Q: The target is the UPF0235 protein Adeg_1019 from Ammonifex, with this sequence: MSNAVWQEALREGAGGKTFIHLRVTPRSSTLALEAGEGFLRVRLTAPPVEGKANELLLEFLSRVLDIPARRLQLVKGLKGREKVVLVDMPLPLVAEKIEKALS

The starting nanobody, numbered sequentially along its chain, is: QVQLQESGGGLVQAGGSLRLSCAASRSISSFVMTNWYRQPPGMQRELVATIIGSGSTYYADSVKGRFTISRDRARNTVYLQMNSLKPEDTGVYYCNALDLNRSLGRTEDYWGQGTQVTVSS

Predicted structure:
Amino acid sequence: MSNAVWQEALREGAGGKTFIHLRVTPRSSTLALEAGEGFLRVRLTAPPVEGKANELLLEFLSRVLDIPARRLQLVKGLKGREKVVLVDMPLPLVAEKIEKALS
Amino acid sequence: QVQLQESGGGLVQAGGSLRLSCAASRSISSFVMTNWYRQPPGMQRELVATIIGSGSTYYADSVKGRFTISRDRARNTVYLQMNSLKPEDTGVYYCNALDLNRSLGRTEDYWGQGTQVTVSS
């Protein structure tokens, strides 16, 4: 189906929600979304301290997806760079918005 | 294109207060984050305070409890209230904003020209 493309980072969740599998690259010059193989990469600037990088991640993603940040939840990888975010949005719509951001 | 203009710097005695303003040329509602940096004489630029789009704020340890970042969306302005100023707070203060370009999936980085703060002992 999809071969080693970024769309494999998206997994269907219960209740019409979507899991996004991410890798975070810290200490970048900009906030950016990039395609990976079976994951999506988010570059974050050098954020303020501990715990606040996750807030910045969710703020950035909420703006990419054009939904309130409260509709995103970090469900895996609180302390690590490999993260899973649950989005209260159906997978086809998540894919559409991410595809636009990657073009 | 966003233009940022800092103001409110000046000479102040230790223990005094200043409020810096960062006026944006258009709405600040789209900013993912806005930062205040400072560059002390002969030193590298350092992050002082951050406000992200949600309203959450972050501070360097050296200024925590003394400085407050805030914004006024109606005036398209971000502020840095600096209380209990110390000589080590001396430097050029810069406003920096990261605004999302949704079609590129990345933020674009904007900087003001800086405002001098000098704290005398």

A: Every structure and effect on binding here is a computed guess, presumably a reasonable one, and none is measured.

Q: Suppose the binder carries S29->N and G53->A. In CDR1, S29 hydrogen-bonds through its backbone to target R63, while G53 in CDR2 grazes target E59 and R63. Is it predicted to become a poorer binder?

A: Yes, a much poorer one, with no reliable pose. Alanine may crowd the target helix, but the two effects cannot be separated. The starting design remains the baseline.

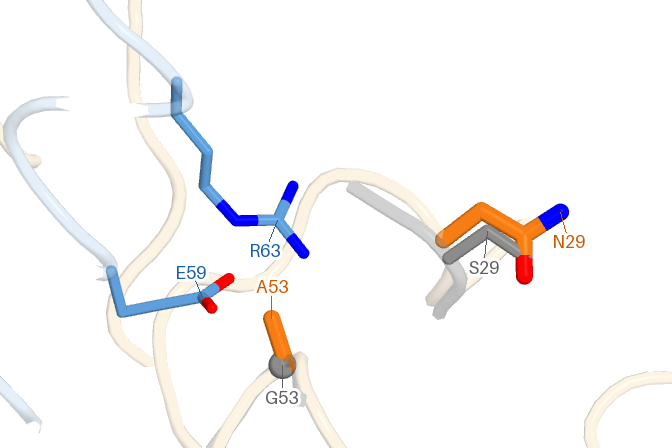
S29->N and G53->A overlaid on the baseline pose near target E59 and R63, with old side chains gray, new ones orange and target residues blue. Throughout, dashed lines are the polar contacts of just the one model drawn; a bond that most other predictions lack is treated as absent in the text.

Q: Consider L100->A with G105->K, both in CDR3. L100 rests against target R63 and V64, and G105 makes backbone hydrogen bonds with target L33 and A101. Does this raise, lower or preserve predicted binding?

A: It lowers it sharply, leaving no clear binding mode. Alanine offers less nonpolar surface, and lysine may not fit where the backbones meet so closely.

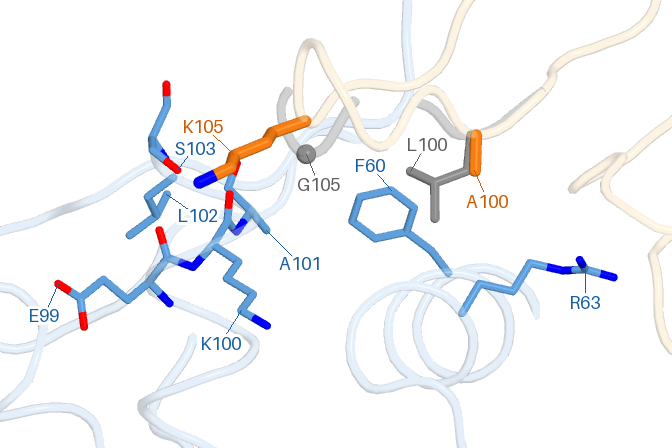
L100->A and G105->K overlaid near target F60, R63 and A101.

Q: S56 in CDR2 hydrogen-bonds to target E55, and R102 in CDR3 to the backbone of target R63. Are S56->A and R102->L tolerated without loss of predicted affinity?

A: No, much is lost, and the placement becomes uncertain. Neither new side chain can donate a hydrogen bond, which may explain the drop.

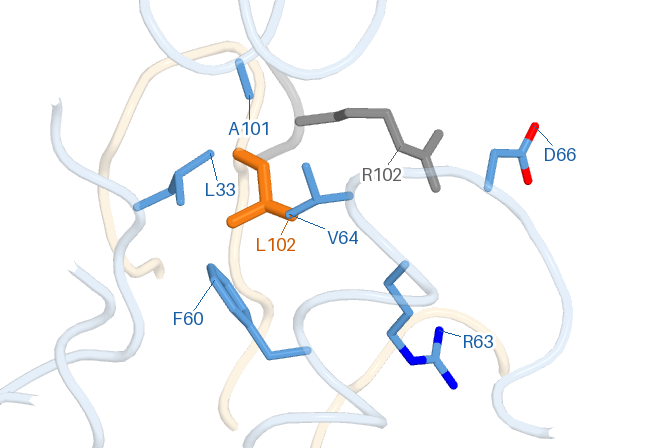
R102->L overlaid near target R63, V64 and D66.

Q: V32 in CDR1 lies against target L31 and R63. Is complex formation predicted to be favoured or disfavoured by V32->P?

A: Strongly disfavoured, with no convincing complex. Proline is also nonpolar, but it restricts the backbone and lacks an amide hydrogen, so it probably distorts the loop here.

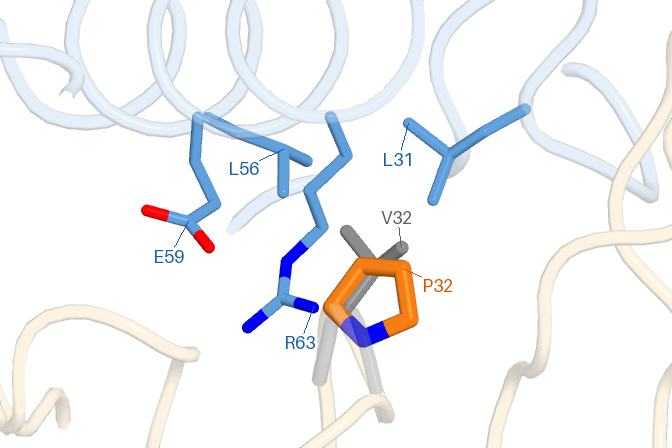
V32->P overlaid near target L31, L56 and R63.

Q: I can only afford designs expected to improve binding. Does G53->K with G105->R qualify? The first glycine skims target E59 and R63, and the second bonds to the backbone of target L33 and A101.

A: It doesn't; predicted binding falls steeply and no dependable pose emerges. Long, positive side chains may lack room, or be repelled by target R63 and K100.

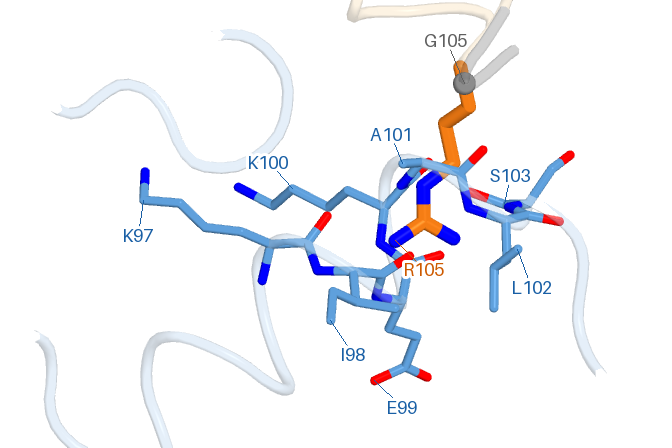
G105->R overlaid near target K100, A101 and S103.

Q: Suppose I52->F and L104->Q are present. I52 in CDR2 sits against target E55 and E59, and L104 in CDR3 just reaches target A101. Is the binder expected to get worse?

A: Yes, far worse, and its position is unresolved. The ring may be too bulky against the helix, though the glutamine could also contribute.

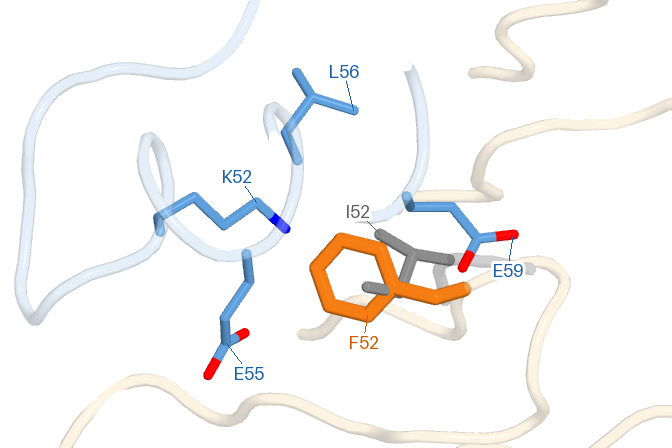
I52->F beside target E55, L56 and E59.

Q: Consider S29->D alone, where serine has that backbone hydrogen bond to target R63. Does predicted binding rise, fall or hold?

A: It rises, and this design becomes the baseline. D29 keeps the backbone bond, and binder R102 now lies against target D66. The aspartate side chain makes no direct contact, so the contacts don't readily explain the gain; an effect on loop shape or overall charge is possible.

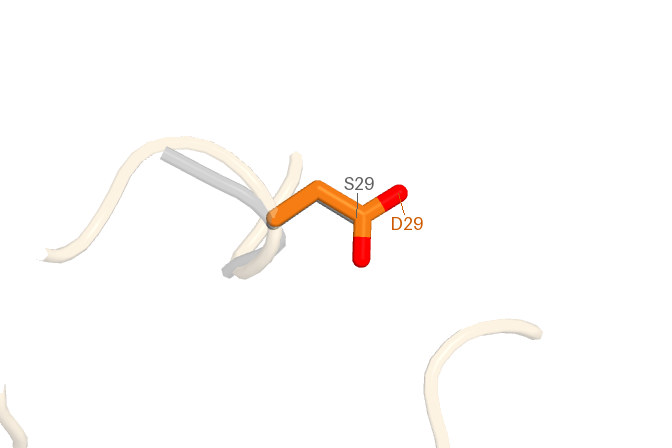
S29->D, with no target residue near enough to be drawn.

Q: In this baseline, I52 only brushes target L56 and E59, and the backbone of S54 hydrogen-bonds to target E59. Are I52->P and S54->R tolerated without loss of predicted affinity?

A: No, the loss is large, and the nanobody is modelled in a different pose. P52 grazes target L93, while R54 sits near the like charge of target K100. The pair may disrupt the fit of CDR2 on its original helix. The baseline keeps just S29->D.

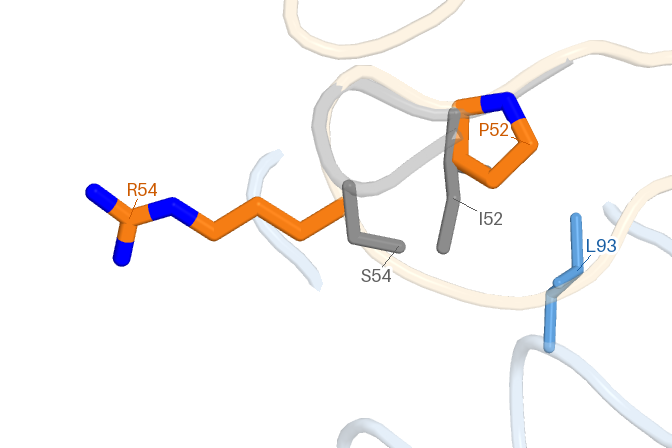
I52->P and S54->R near target L93, with the old binder laid onto the new pose.

Q: Y58 in CDR2 leans on target P48 and K52 and hydrogen-bonds to target E55. Does the prediction favour or disfavour complex formation with Y58->I?

A: It strongly disfavours it. I58 retains only the contact with target K52. Binder I52 gains packing with target L56, and binder T57 a backbone bond to target K52, but these do not compensate. Isoleucine probably cannot replace a flat ring against proline, and it has no hydroxyl.

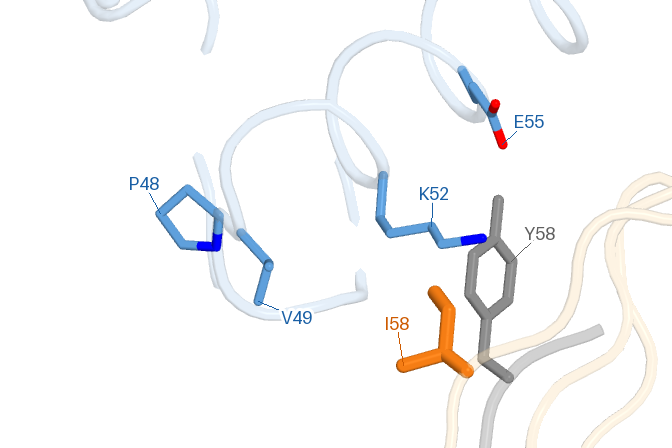
Y58->I beside target P48, V49, K52 and E55.

Q: L98 in CDR3 nestles against target L31. If I pay only for predicted improvements, does L98->T qualify?

A: It doesn't; expected binding drops a long way, with no trustworthy pose. Threonine is shorter and more polar, so it likely gives up a hydrophobic contact between the two leucines.

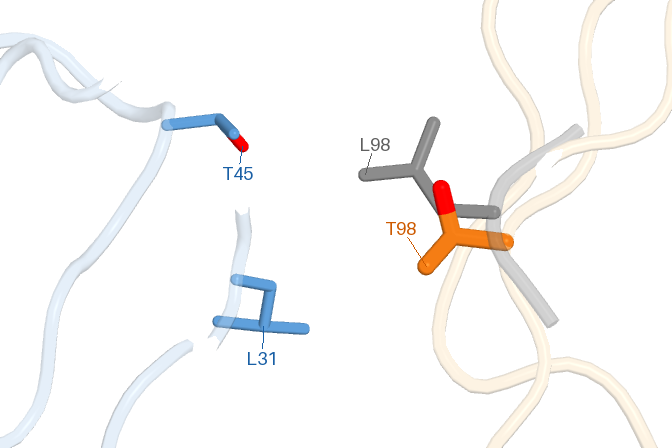
L98->T near target L31 and T45.

Q: Suppose the binder has L100->V and R106->K. L100 contacts target R63 and V64, and R106 in CDR3 rests on target A32. Is it predicted to bind more poorly?

A: Yes, much more poorly. V100 touches target F60, R63 and V64, K106 hydrogen-bonds to the backbone of target A101 and S103, and binder I52 meets target L56. However, three hydrogen bonds disappear: binder Y58 to target E55, binder R102 to target R63, and binder G105 to target L33. These conservative substitutions seem to shift CDR3 at a cost the new contacts cannot repay.

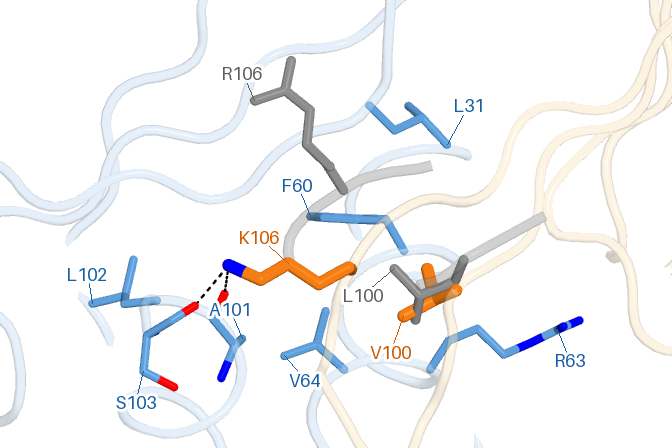
L100->V and R106->K near target F60, R63, V64, A101 and S103.

Q: Consider Y58->A with L98->R. The tyrosine touches target P48, K52 and E55, and the leucine target L31. What happens to predicted binding?

A: It falls heavily, and no credible pose remains. Losing the ring and putting a charge against a nonpolar residue are both plausible causes, consistent with the single substitutions at these positions.

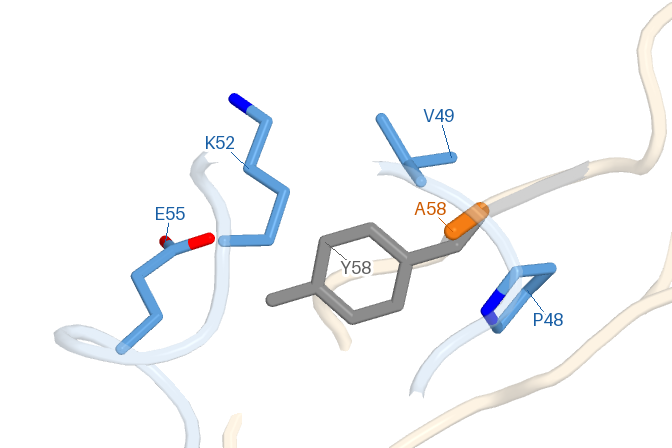
Y58->A overlaid near target P48, K52 and E55.

Q: T50 in CDR2 touches target P48, while R102 bonds to the backbone of target R63 and lies against target D66. Can the binder take T50->L and R102->E without losing predicted affinity?

A: No, it loses a great deal and has no settled placement. Glutamate cannot donate the hydrogen bond and may repel target D66. The larger leucine could also crowd its surroundings.

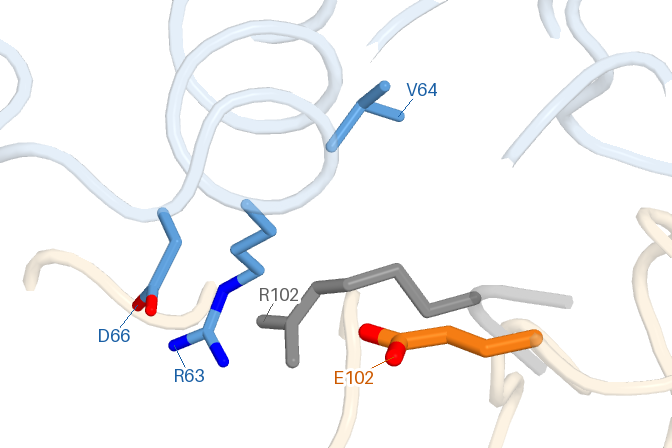
R102->E overlaid near target R63, V64 and D66.

Q: Y58 meets target P48, K52 and E55, and binder S103 in CDR3 lightly touches target K100, A101 and S103. Is the complex predicted to be favoured or disfavoured by Y58->N with S103->Y?

A: Heavily disfavoured, with an uncertain pose. Asparagine can hydrogen-bond but lacks tyrosine's reach and broad face, which may be the problem. The added bulk at binder position 103 could matter too.

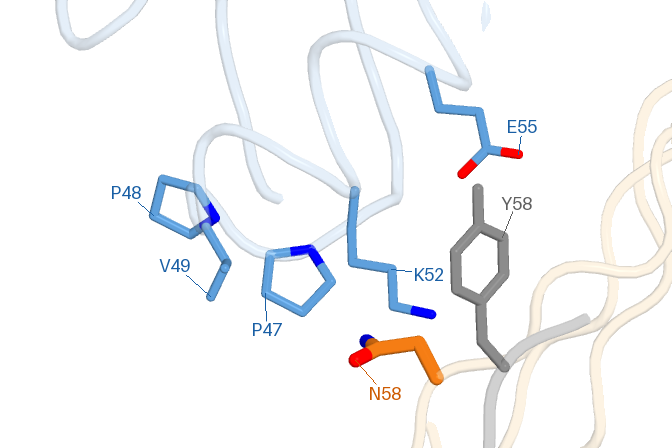
Y58->N beside target P48, K52 and E55.

Q: S54 has its backbone bond to target E59, and R102 engages target R63 and D66. Does S54->R with R102->I earn a place on a budget reserved for predicted gains?

A: It doesn't; computed binding is far weaker and no pose is reliable. Having target E59 nearby is evidently not enough for the new arginine to rescue the pair. Like leucine and glutamate, isoleucine removes the donor at binder position 102, though that substitution never appears alone.

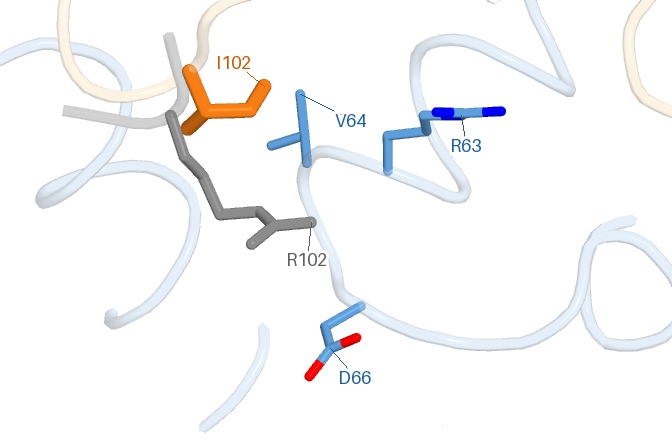
R102->I near target R63, V64 and D66.

Q: Suppose S30->G and I52->F are present. S30 in CDR1 grazes target R63, and I52 brushes target L56 and E59. Is a poorer binder expected?

A: Yes, a far poorer one, without a well-defined complex. Both designs containing F52 fare badly, which suggests limited room there, but glycine may also loosen CDR1.

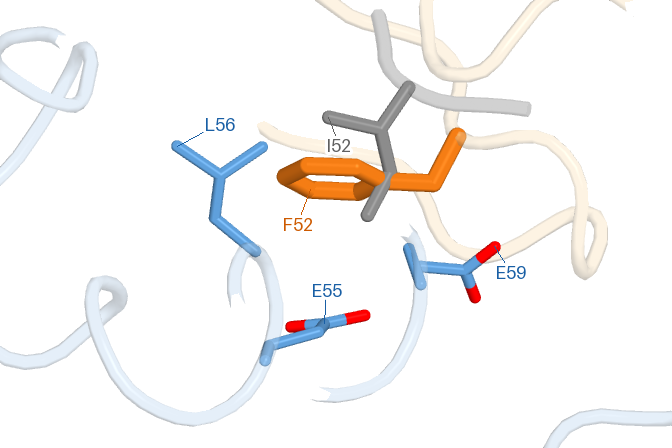
I52->F next to target E55, L56 and E59.

Q: Consider S30->R with F31->Y. Both CDR1 residues make only light contact with target R63 in the baseline. Does this raise, lower or preserve predicted binding?

A: It raises it, and both join D29 in the baseline. R30 and Y31 each hydrogen-bond to target R63 through the backbone. Binder I52 gains packing with target L56, and binder L100 with target F60, although binder Y58 loses its bond to target E55. Since the new bonds use backbone atoms, the side chains may help by positioning the loop. Neither can be credited alone.

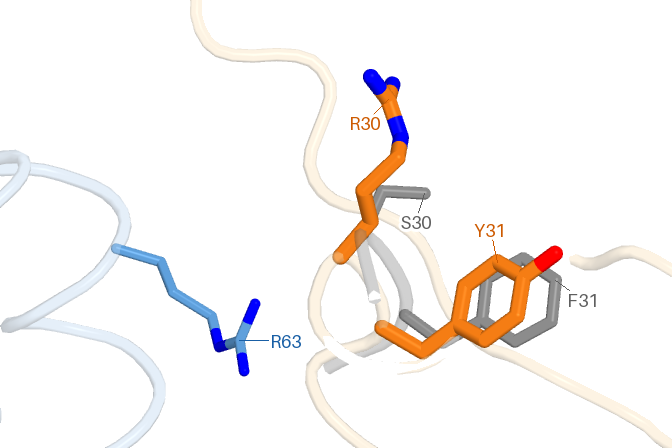
S30->R and F31->Y beside target R63.

Q: I52 now lies against target E55 and L56, and G53 skims target E59 and R63. Are I52->K and G53->R tolerated without loss of predicted affinity?

A: No, the loss is severe, with no convincing pose. The target glutamates might seem to invite positive charges, but lost hydrophobic contact and crowding at the glycine probably outweigh any attraction.

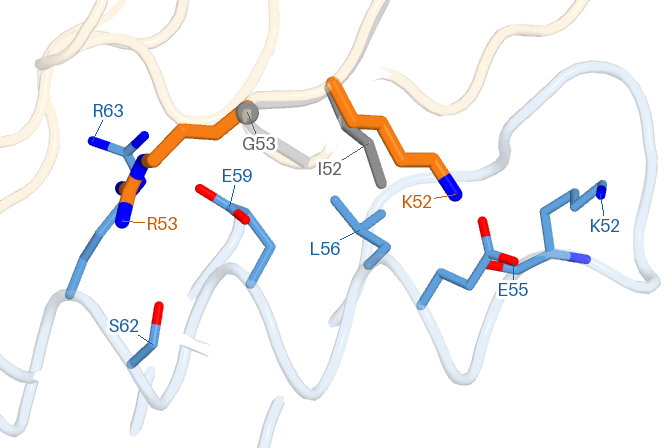
I52->K and G53->R overlaid near target E55, L56, E59 and R63.

Q: Which design is best overall?

A: The one carrying S29->D, S30->R and F31->Y. It is predicted to bind better than the start, with a moderately confident interface. Its sequence is: QVQLQESGGGLVQAGGSLRLSCAASRSIDRYVMTNWYRQPPGMQRELVATIIGSGSTYYADSVKGRFTISRDRARNTVYLQMNSLKPEDTGVYYCNALDLNRSLGRTEDYWGQGTQVTVSS

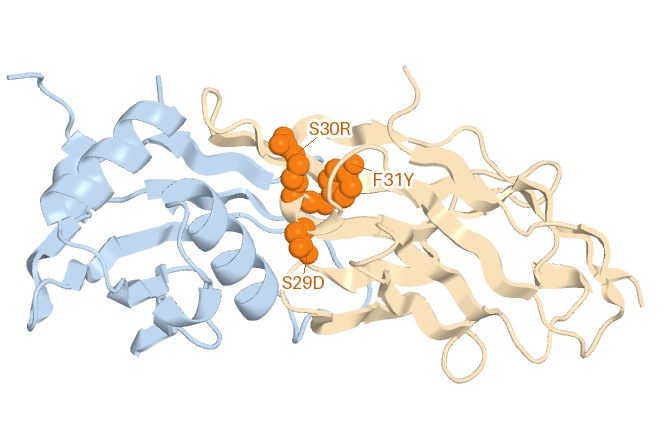
The whole final complex, with the target pale blue, the binder pale orange and the side chains that differ from the start as orange spheres.

Q: What does this target want from a binder?

A: The predictions favour a CDR1 that presents its backbone to target R63, as D29, R30 and Y31 do. They also favour nonpolar side chains that fit closely: binder V32 and L98 on target L31, binder I52 on target L56, and binder L100 on target F60 and V64. Binder Y58 covers target P48 and V49, and its ring seems more important than its bond to target E55, which the best design lacks.

Among polar contacts, the small binder residues S54 and S56 bond to target E59 and E55. Binder R102 bonds to the backbone of target R63 and forms a salt bridge with target D66. Further along CDR3, G105 and T107 pair with the backbone of target L33 and L31, and T107 also bonds to target T30.

The clearest things to avoid in the binder are proline at 32, isoleucine at 58 and threonine at 98, each strongly disfavoured alone. With less certainty, because the evidence comes from paired substitutions, the predictions favour keeping glycine at 53 and 105, isoleucine at 52, leucine at 100 and arginine at 102.